User: A serine stands out at this site, in the Asp-Ser motif where acyl carrier proteins typically bear their phosphopantetheine arm. The target is an acyl carrier protein from Paenibacillus, and the design is a 71-residue minibinder.

Target sequence: MMTVKYEEVENYLYNILQDRLELFGVTRGDFTDSFQLLPGVVDSIGFLELVAQVEQNFEVEMDFEHSDPEQYTKLAGFIQCIKGF

Starting binder: SLEARGDAAIEEAIRRFREQYGEVELPKDAVKARFRRRLRREPDPARVLGDAPVLVARYVRVIRALDALAQ

Here is the predicted structure of the unmutated complex.
Amino acid sequence: MMTVKYEEVENYLYNILQDRLELFGVTRGDFTDSFQLLPGVVDSIGFLELVAQVEQNFEVEMDFEHSDPEQYTKLAGFIQCIKGF
Amino acid sequence: SLEARGDAAIEEAIRRFREQYGEVELPKDAVKARFRRRLRREPDPARVLGDAPVLVARYVRVIRALDALAQ
Repeated sequence: MMTVKYEEVENYLYNILQDRLELFGVTRGDFTDSFQLLPGVVDSIGFLELVAQVEQNFEVEMDFEHSDPEQYTKLAGFIQCIKGF
Repeated sequence: SLEARGDAAIEEAIRRFREQYGEVELPKDAVKARFRRRLRREPDPARVLGDAPVLVARYVRVIRALDALAQ
């Protein structure tokens, strides 16, 4: 039984997005709480595929019912949509 | 199998959604995977199979909100 940590999810996201982030000139230091995952780095389908990858890798569920798109497309808001965070 | 039934329920829900509201692009594998996880955790999975249209509608709502945000 493992508690999923914010930094673990953040690092995972950086790693799976790395090639796209390099194309946009985004360094690891630029990949901060206010970083917008959409638009740009991912499109709408890509965003939901990212959700699925996080859910599968960490065996968690994510829920967007209680957040606005402007918030949950930010890195911090996205991670905080993990149920039980 | 329960997984095959879950996948079929999602496919049918998408098909019916498209008939009623028009074509929509969804990441089907992601939706199915999400539904499978819910079915595995449910004490009465037969009741949950009926929620496939609800899950599909949730994914469509999120996609449309994201499309609007990206404009």

How do they meet?

Expert: All structures and outcomes here are model predictions, so experiments might show different effects on binding. That serine, target Ser44, hydrogen bonds with binder Asp67 beside a hydrophobic patch formed by target Leu38, Ile45, Phe47, Leu48 and Tyr72. The binder covers the patch with helix 3 and the loop before helix 2, while its arginines pair with target Glu55, Glu61 and Glu65. Each variant is compared with the reference, meaning the best binder so far.

User: What does Pro27Gln + Arg38Met do to the binder?

Expert: Predicted binding is sharply reduced. In the reference, loop residue Pro27 rests on target Ile45 and Leu48, and Arg38 in helix 2 grazes target Glu61. The variant cannot be placed reliably on the target. Losing a rigid, nonpolar ring may matter, but the swaps cannot be separated.

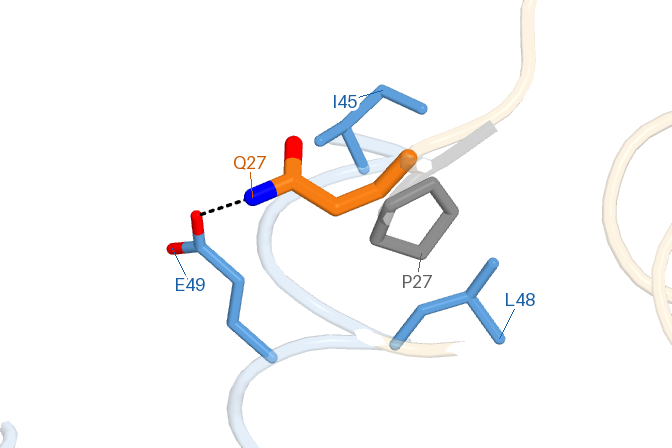
Pro27Gln near target Ile45, Leu48 and Glu49, with the old side chain gray, the new one orange and target residues blue. Dashes in these pictures mark polar contacts in a single prediction; the discussion ignores those that don't recur across predictions.

User: What about Arg61Glu + Leu66Phe, both in helix 3?

Expert: The pair is predicted to be damaging. Glu61 in the binder loses the arginine's faint contact with target Glu65. Phe66 keeps leucine's contacts with target Leu38, Ser44 and Phe47 and adds Leu48 and Tyr72. However, binder Ala65 leaves target Pro69, and binder Asp67 loses its backbone hydrogen bond to target Ser44, so the ring may be displacing its neighbors.

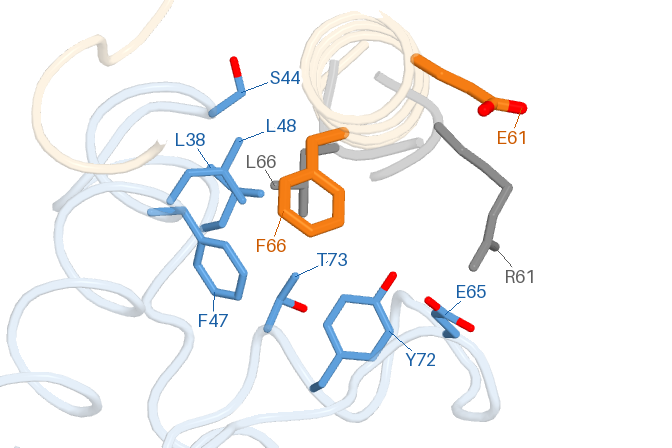
Arg61Glu + Leu66Phe with target Leu38, Ser44, Phe47, Leu48, Glu65 and Tyr72.

User: And Arg41His in helix 2?

Expert: It is predicted to be tolerated, and the reference stays. Arginine only brushes target Glu61, and histidine only brushes target Glu59, which suggests a peripheral position.

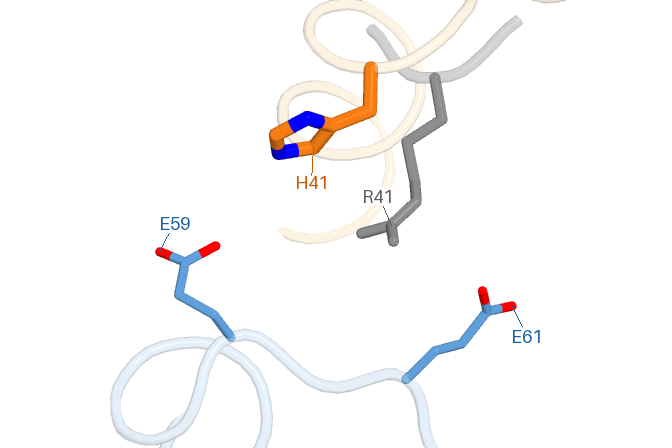
Arg41His beside target Glu59 and Glu61.

User: How does Glu25Met + Arg34Trp fare?

Expert: It is predicted to be severely damaging. Binder Glu25, in the loop, normally lies against target Ile45, while Arg34 in helix 2 forms salt bridges with target Glu55 and Glu61. No dependable complex emerges for the variant. Tryptophan cannot replace those charge pairs, though either swap could be responsible.

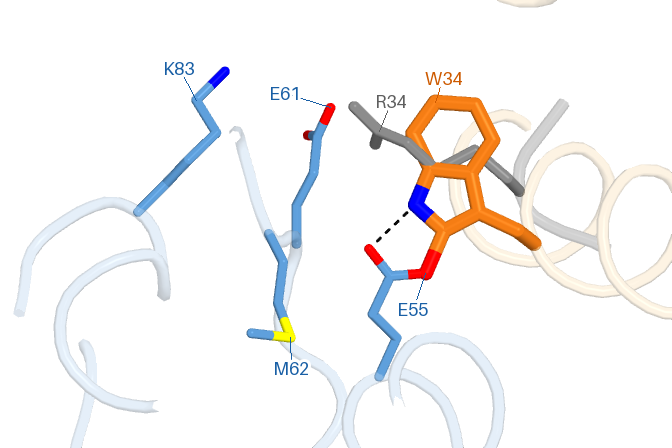
Arg34Trp with target Glu55, Glu61, Met62 and Lys83.

User: What happens with Arg58Phe + Ile63Leu in helix 3?

Expert: Predicted binding is essentially unchanged, so neither swap is kept. Phe58 gives up the salt bridge to target Glu65, while Leu63 extends isoleucine's contact with target Leu48 to Ser44 and Ile45. A loss and a gain may cancel, or both may be minor.

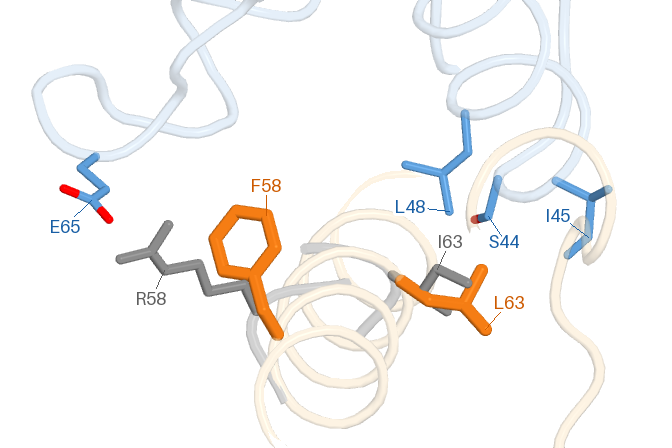
Arg58Phe + Ile63Leu with target Ser44, Ile45, Leu48 and Glu65.

User: And Leu66Asn + Leu69Ile, further along that helix?

Expert: Predicted binding is reduced. Asn66 still meets target Leu38 and Ser44 and hydrogen bonds to Tyr72, but loses Phe47. Ile69 retains target Pro69 and Glu70 but no longer reaches Thr73. The new polar bond apparently fails to make up for thinner packing.

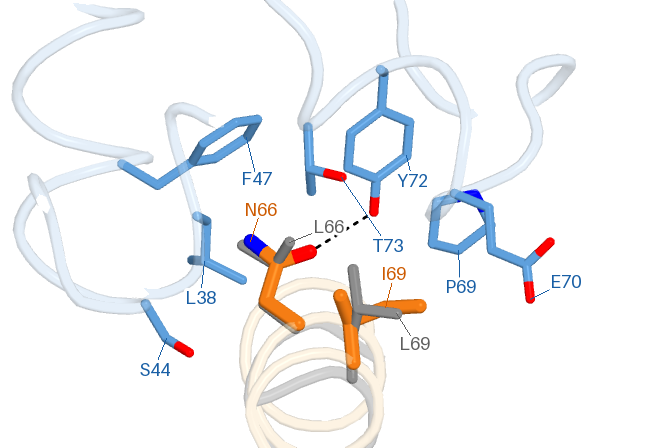
Leu66Asn + Leu69Ile with target Leu38, Ser44, Phe47, Pro69, Glu70, Tyr72 and Thr73.

User: What does Val31Leu + Ala65Glu do?

Expert: This pair is predicted to be advantageous and becomes the reference. In helix 3, binder Glu65 keeps alanine's contact with target Pro69 and is long enough to hydrogen bond with target Tyr72, which binder Leu66 now touches too. Binder Arg34 gains a bond to the backbone of target Met62, although Arg37 loses its salt bridge and Asp67 its backbone hydrogen bond. Position 31 in helix 2 has no lasting target contact either way. The tyrosine bond is a plausible explanation, but neither swap is tested alone.

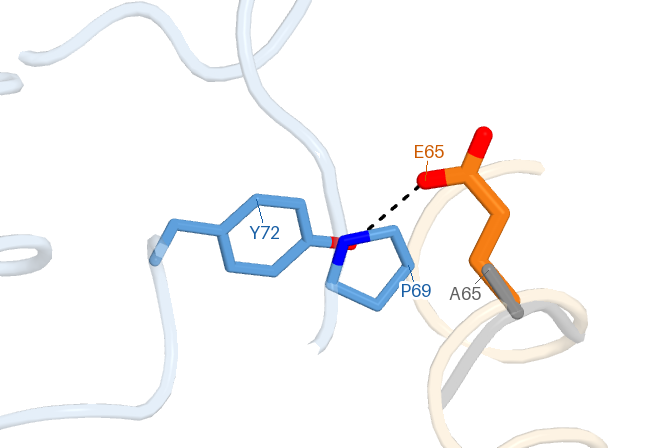
Ala65Glu beside target Pro69 and Tyr72.

User: How about Glu25Phe + Leu66Ala?

Expert: Predicted binding is greatly reduced. The reference has Glu25 on target Ile45 and Leu66 among target Leu38, Ser44, Phe47 and Tyr72, whereas the variant has no trustworthy placement. Alanine probably leaves that patch underfilled, though the loop swap may contribute.

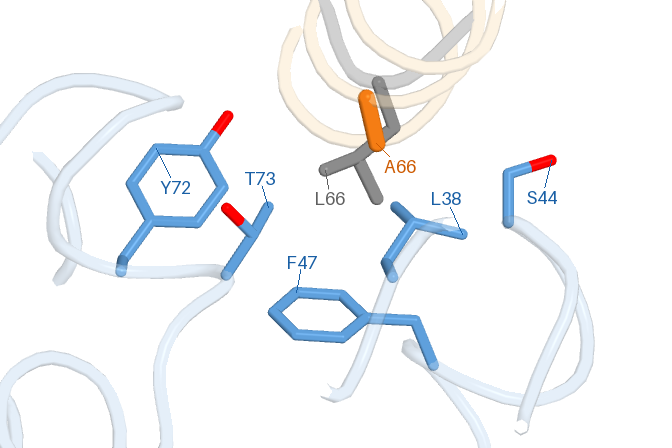
Leu66Ala with target Leu38, Ser44, Phe47, Tyr72 and Thr73.

User: And Arg40Lys in helix 2?

Expert: The swap is predicted to be tolerated, without displacing the reference. Neither side chain consistently reaches the target, and the positive charge is preserved.

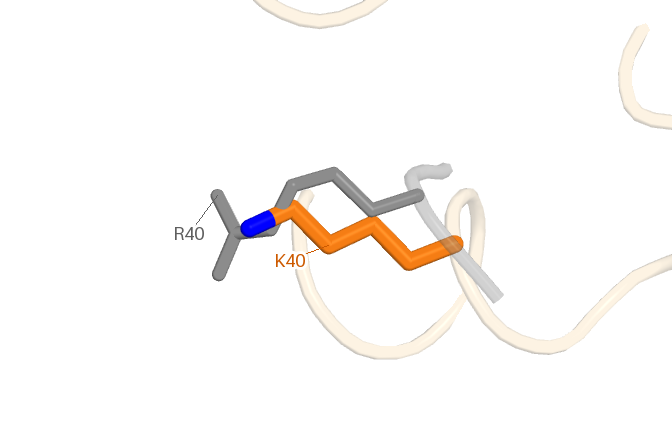
Arg40Lys, with no target residue near enough to draw.

User: What about Arg34Tyr alone?

Expert: It is predicted to be highly damaging. Binder Arg34 bridges target Glu55 and Glu61 and hydrogen bonds to the Met62 backbone. With tyrosine, the binding arrangement becomes uncertain, as it does in the tryptophan variant. This acidic patch seems to need a long, positive side chain, for which a neutral ring is a poor substitute.

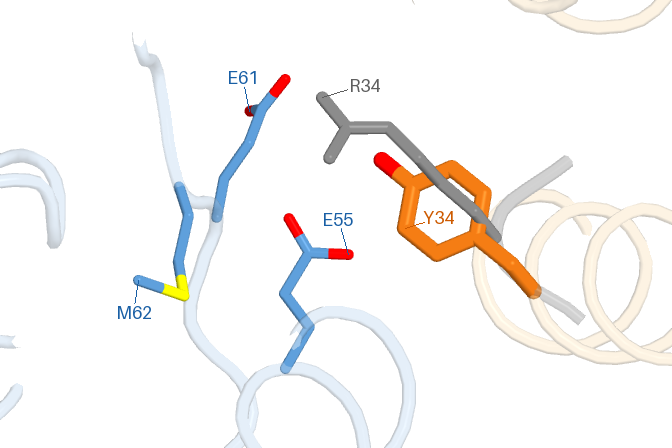
Arg34Tyr with target Glu55, Glu61 and Met62.

User: What does Lys28Glu, early in helix 2, change?

Expert: Predicted binding is about unchanged, and the swap is set aside. Neither residue holds a target contact. Binder Arg37 regains its salt bridge with target Glu55, and binder Arg41 bonds to the backbone of target Glu59, with no clear net benefit.

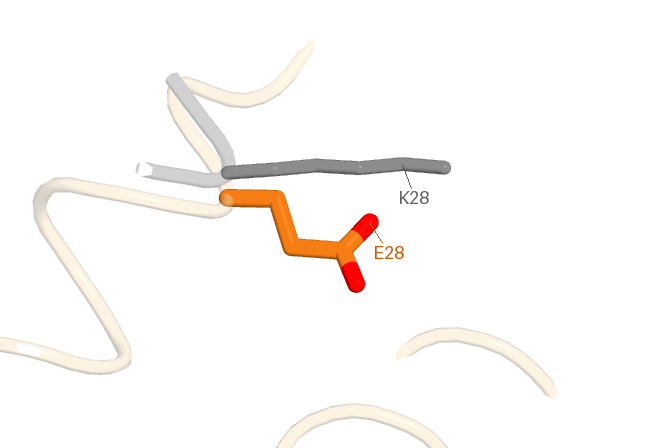
Lys28Glu, with no target residue within drawing range.

User: And Leu66Phe by itself?

Expert: Predicted binding is strongly reduced. Phenylalanine keeps target Leu38 and Ser44 but loses leucine's contacts with Phe47 and Tyr72, and binder Leu69 comes off target Thr73. The contacts differ from those of the earlier Phe66 variant, yet both fare worse, suggesting that a broad, rigid ring fits less well than leucine.

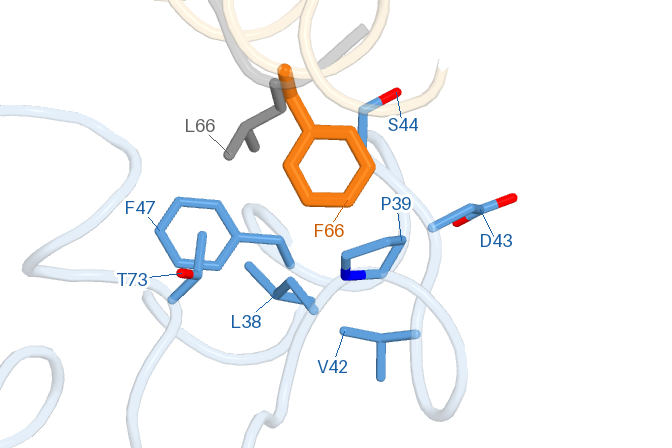
Leu66Phe with target Leu38, Pro39, Ser44, Phe47 and Thr73.

User: How does Ala30Glu + Arg37Trp in helix 2 turn out?

Expert: It is predicted to be very damaging. Binder Ala30 lightly touches target Leu48, Glu49 and Ala52, whereas glutamate presses against the latter two, bringing negative charges together. Trp37 trades arginine's hydrogen bond to the backbone of target Glu55 for packing on Glu59 and Val60. Binder Ile63 also loses target Ile45. Repulsion and the lost bond are both plausible causes.

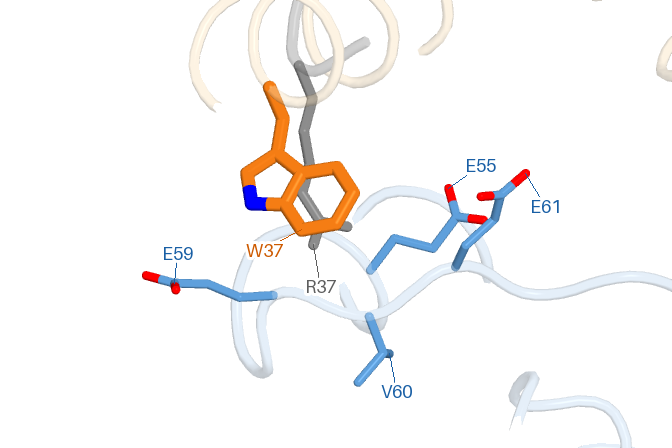
Arg37Trp with target Glu55, Glu59, Val60 and Glu61.

User: What about Pro27Glu + Leu66Gln?

Expert: Predicted binding is reduced by a wide margin. Pro27 on target Ile45 and Leu48, and Leu66 on the patch around target Phe47, both give way to polar residues, and no convincing bound arrangement results. Those nonpolar surfaces probably suit neither replacement, although each swap's share is unknown.

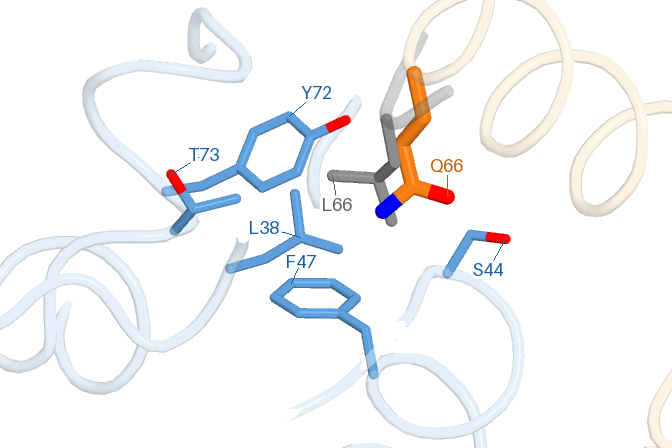
Leu66Gln, with the variant overlaid on the reference pose, near target Leu38, Ser44, Phe47 and Tyr72.

User: And Val62Ile in helix 3?

Expert: Predicted binding is improved, making this the reference. Valine sits against target Leu48, while isoleucine makes only glancing contacts with target Leu48, Phe64 and Tyr72. Its extra carbon may fill that nonpolar space better, but the contacts do not clearly explain the gain.

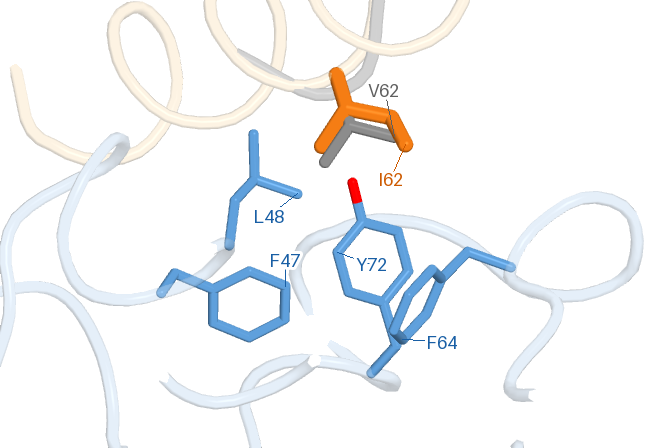
Val62Ile among target Phe47, Leu48, Phe64 and Tyr72.

User: What does Phe17His in helix 1 do?

Expert: It is predicted to be tolerated, and the reference stands. Neither ring has a stable contact with the target.

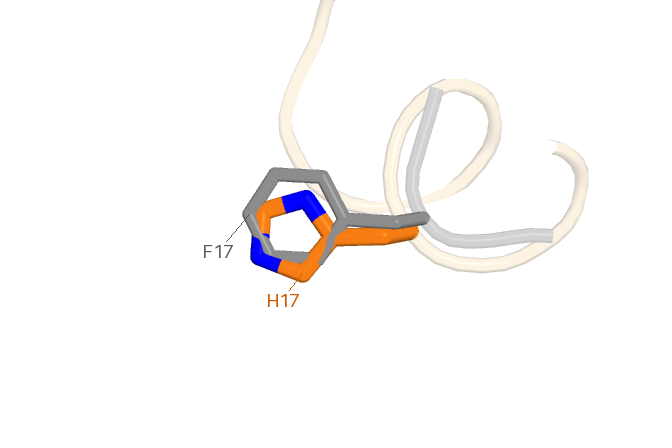
Phe17His, with no target residue close enough to show.

User: How about Lys28Glu + Phe35Ile in helix 2?

Expert: The combination is predicted to be advantageous and is carried forward. Neither position steadily engages the target, before or after. Binder Arg38 takes over from Arg41 in a salt bridge with target Glu61, and binder Ile62 settles onto target Leu48. Since Lys28Glu alone makes little difference in an earlier reference, Phe35Ile or the pairing may act indirectly, perhaps by adjusting how the helices sit.

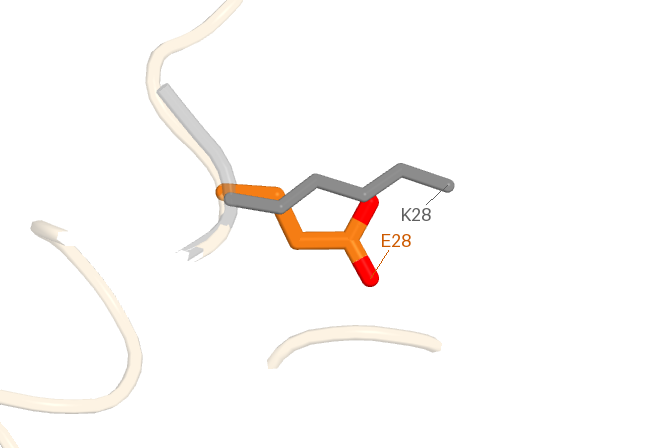
Lys28Glu in the paired variant, with no target residue near enough to appear.

User: And Leu26Gly in the loop?

Expert: It is predicted to be strongly damaging. Both leucine and glycine merely skim target Ile45, but binder Glu25, Pro27 and Ile63 all lose their packing against it. Leucine probably braces the loop in a way that flexible glycine cannot.

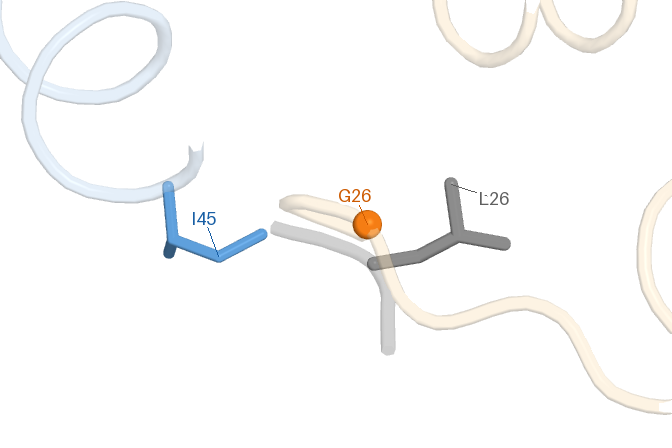
Leu26Gly beside target Ile45.

User: Which design is best overall, and what does this target want from a binder?

Expert: The best carries Lys28Glu + Val31Leu + Phe35Ile + Val62Ile + Ala65Glu. Its predicted binding is greatly improved over the start, and its interface is modelled with confidence.

Final binder: SLEARGDAAIEEAIRRFREQYGEVELPEDALKARIRRRLRREPDPARVLGDAPVLVARYVRIIRELDALAQ

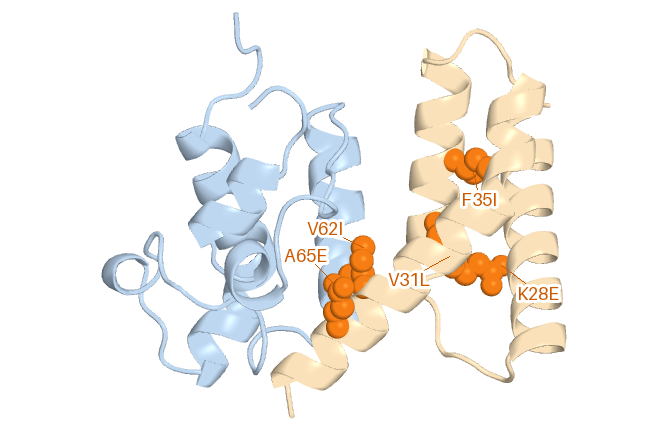
The whole final complex, with the target pale blue, the binder pale orange and side chains that differ from the start as orange spheres.

The predictions favor closely fitted nonpolar side chains over the target's hydrophobic patch. Binder Leu66 covers target Leu38, Ser44, Phe47 and Tyr72, and every variant with a smaller, aromatic or polar residue there fares worse. Binder Pro27, Tyr59, Ile62 and Ile63 gather around target Leu48, Leu69 covers target Pro69 and Thr73, and Leu26 appears to hold the loop against target Ile45.

At the rim, the favored design offers hydrogen bond acceptors: binder Asp67 for target Ser44, and binder Glu65 for target Tyr72. Facing target Glu55 and Glu61, the predictions favor positive charge, most clearly binder Arg34, with Arg37 and Arg38 alongside. Binder positions 17, 28, 40 and 41 accept the swaps tried.

The predictions argue against an aromatic ring at binder position 34 or 66 and against glycine at 26. Less certainly, because the evidence comes from paired swaps, they also disfavor a polar residue at 27 and an acid at 30, next to target Glu49.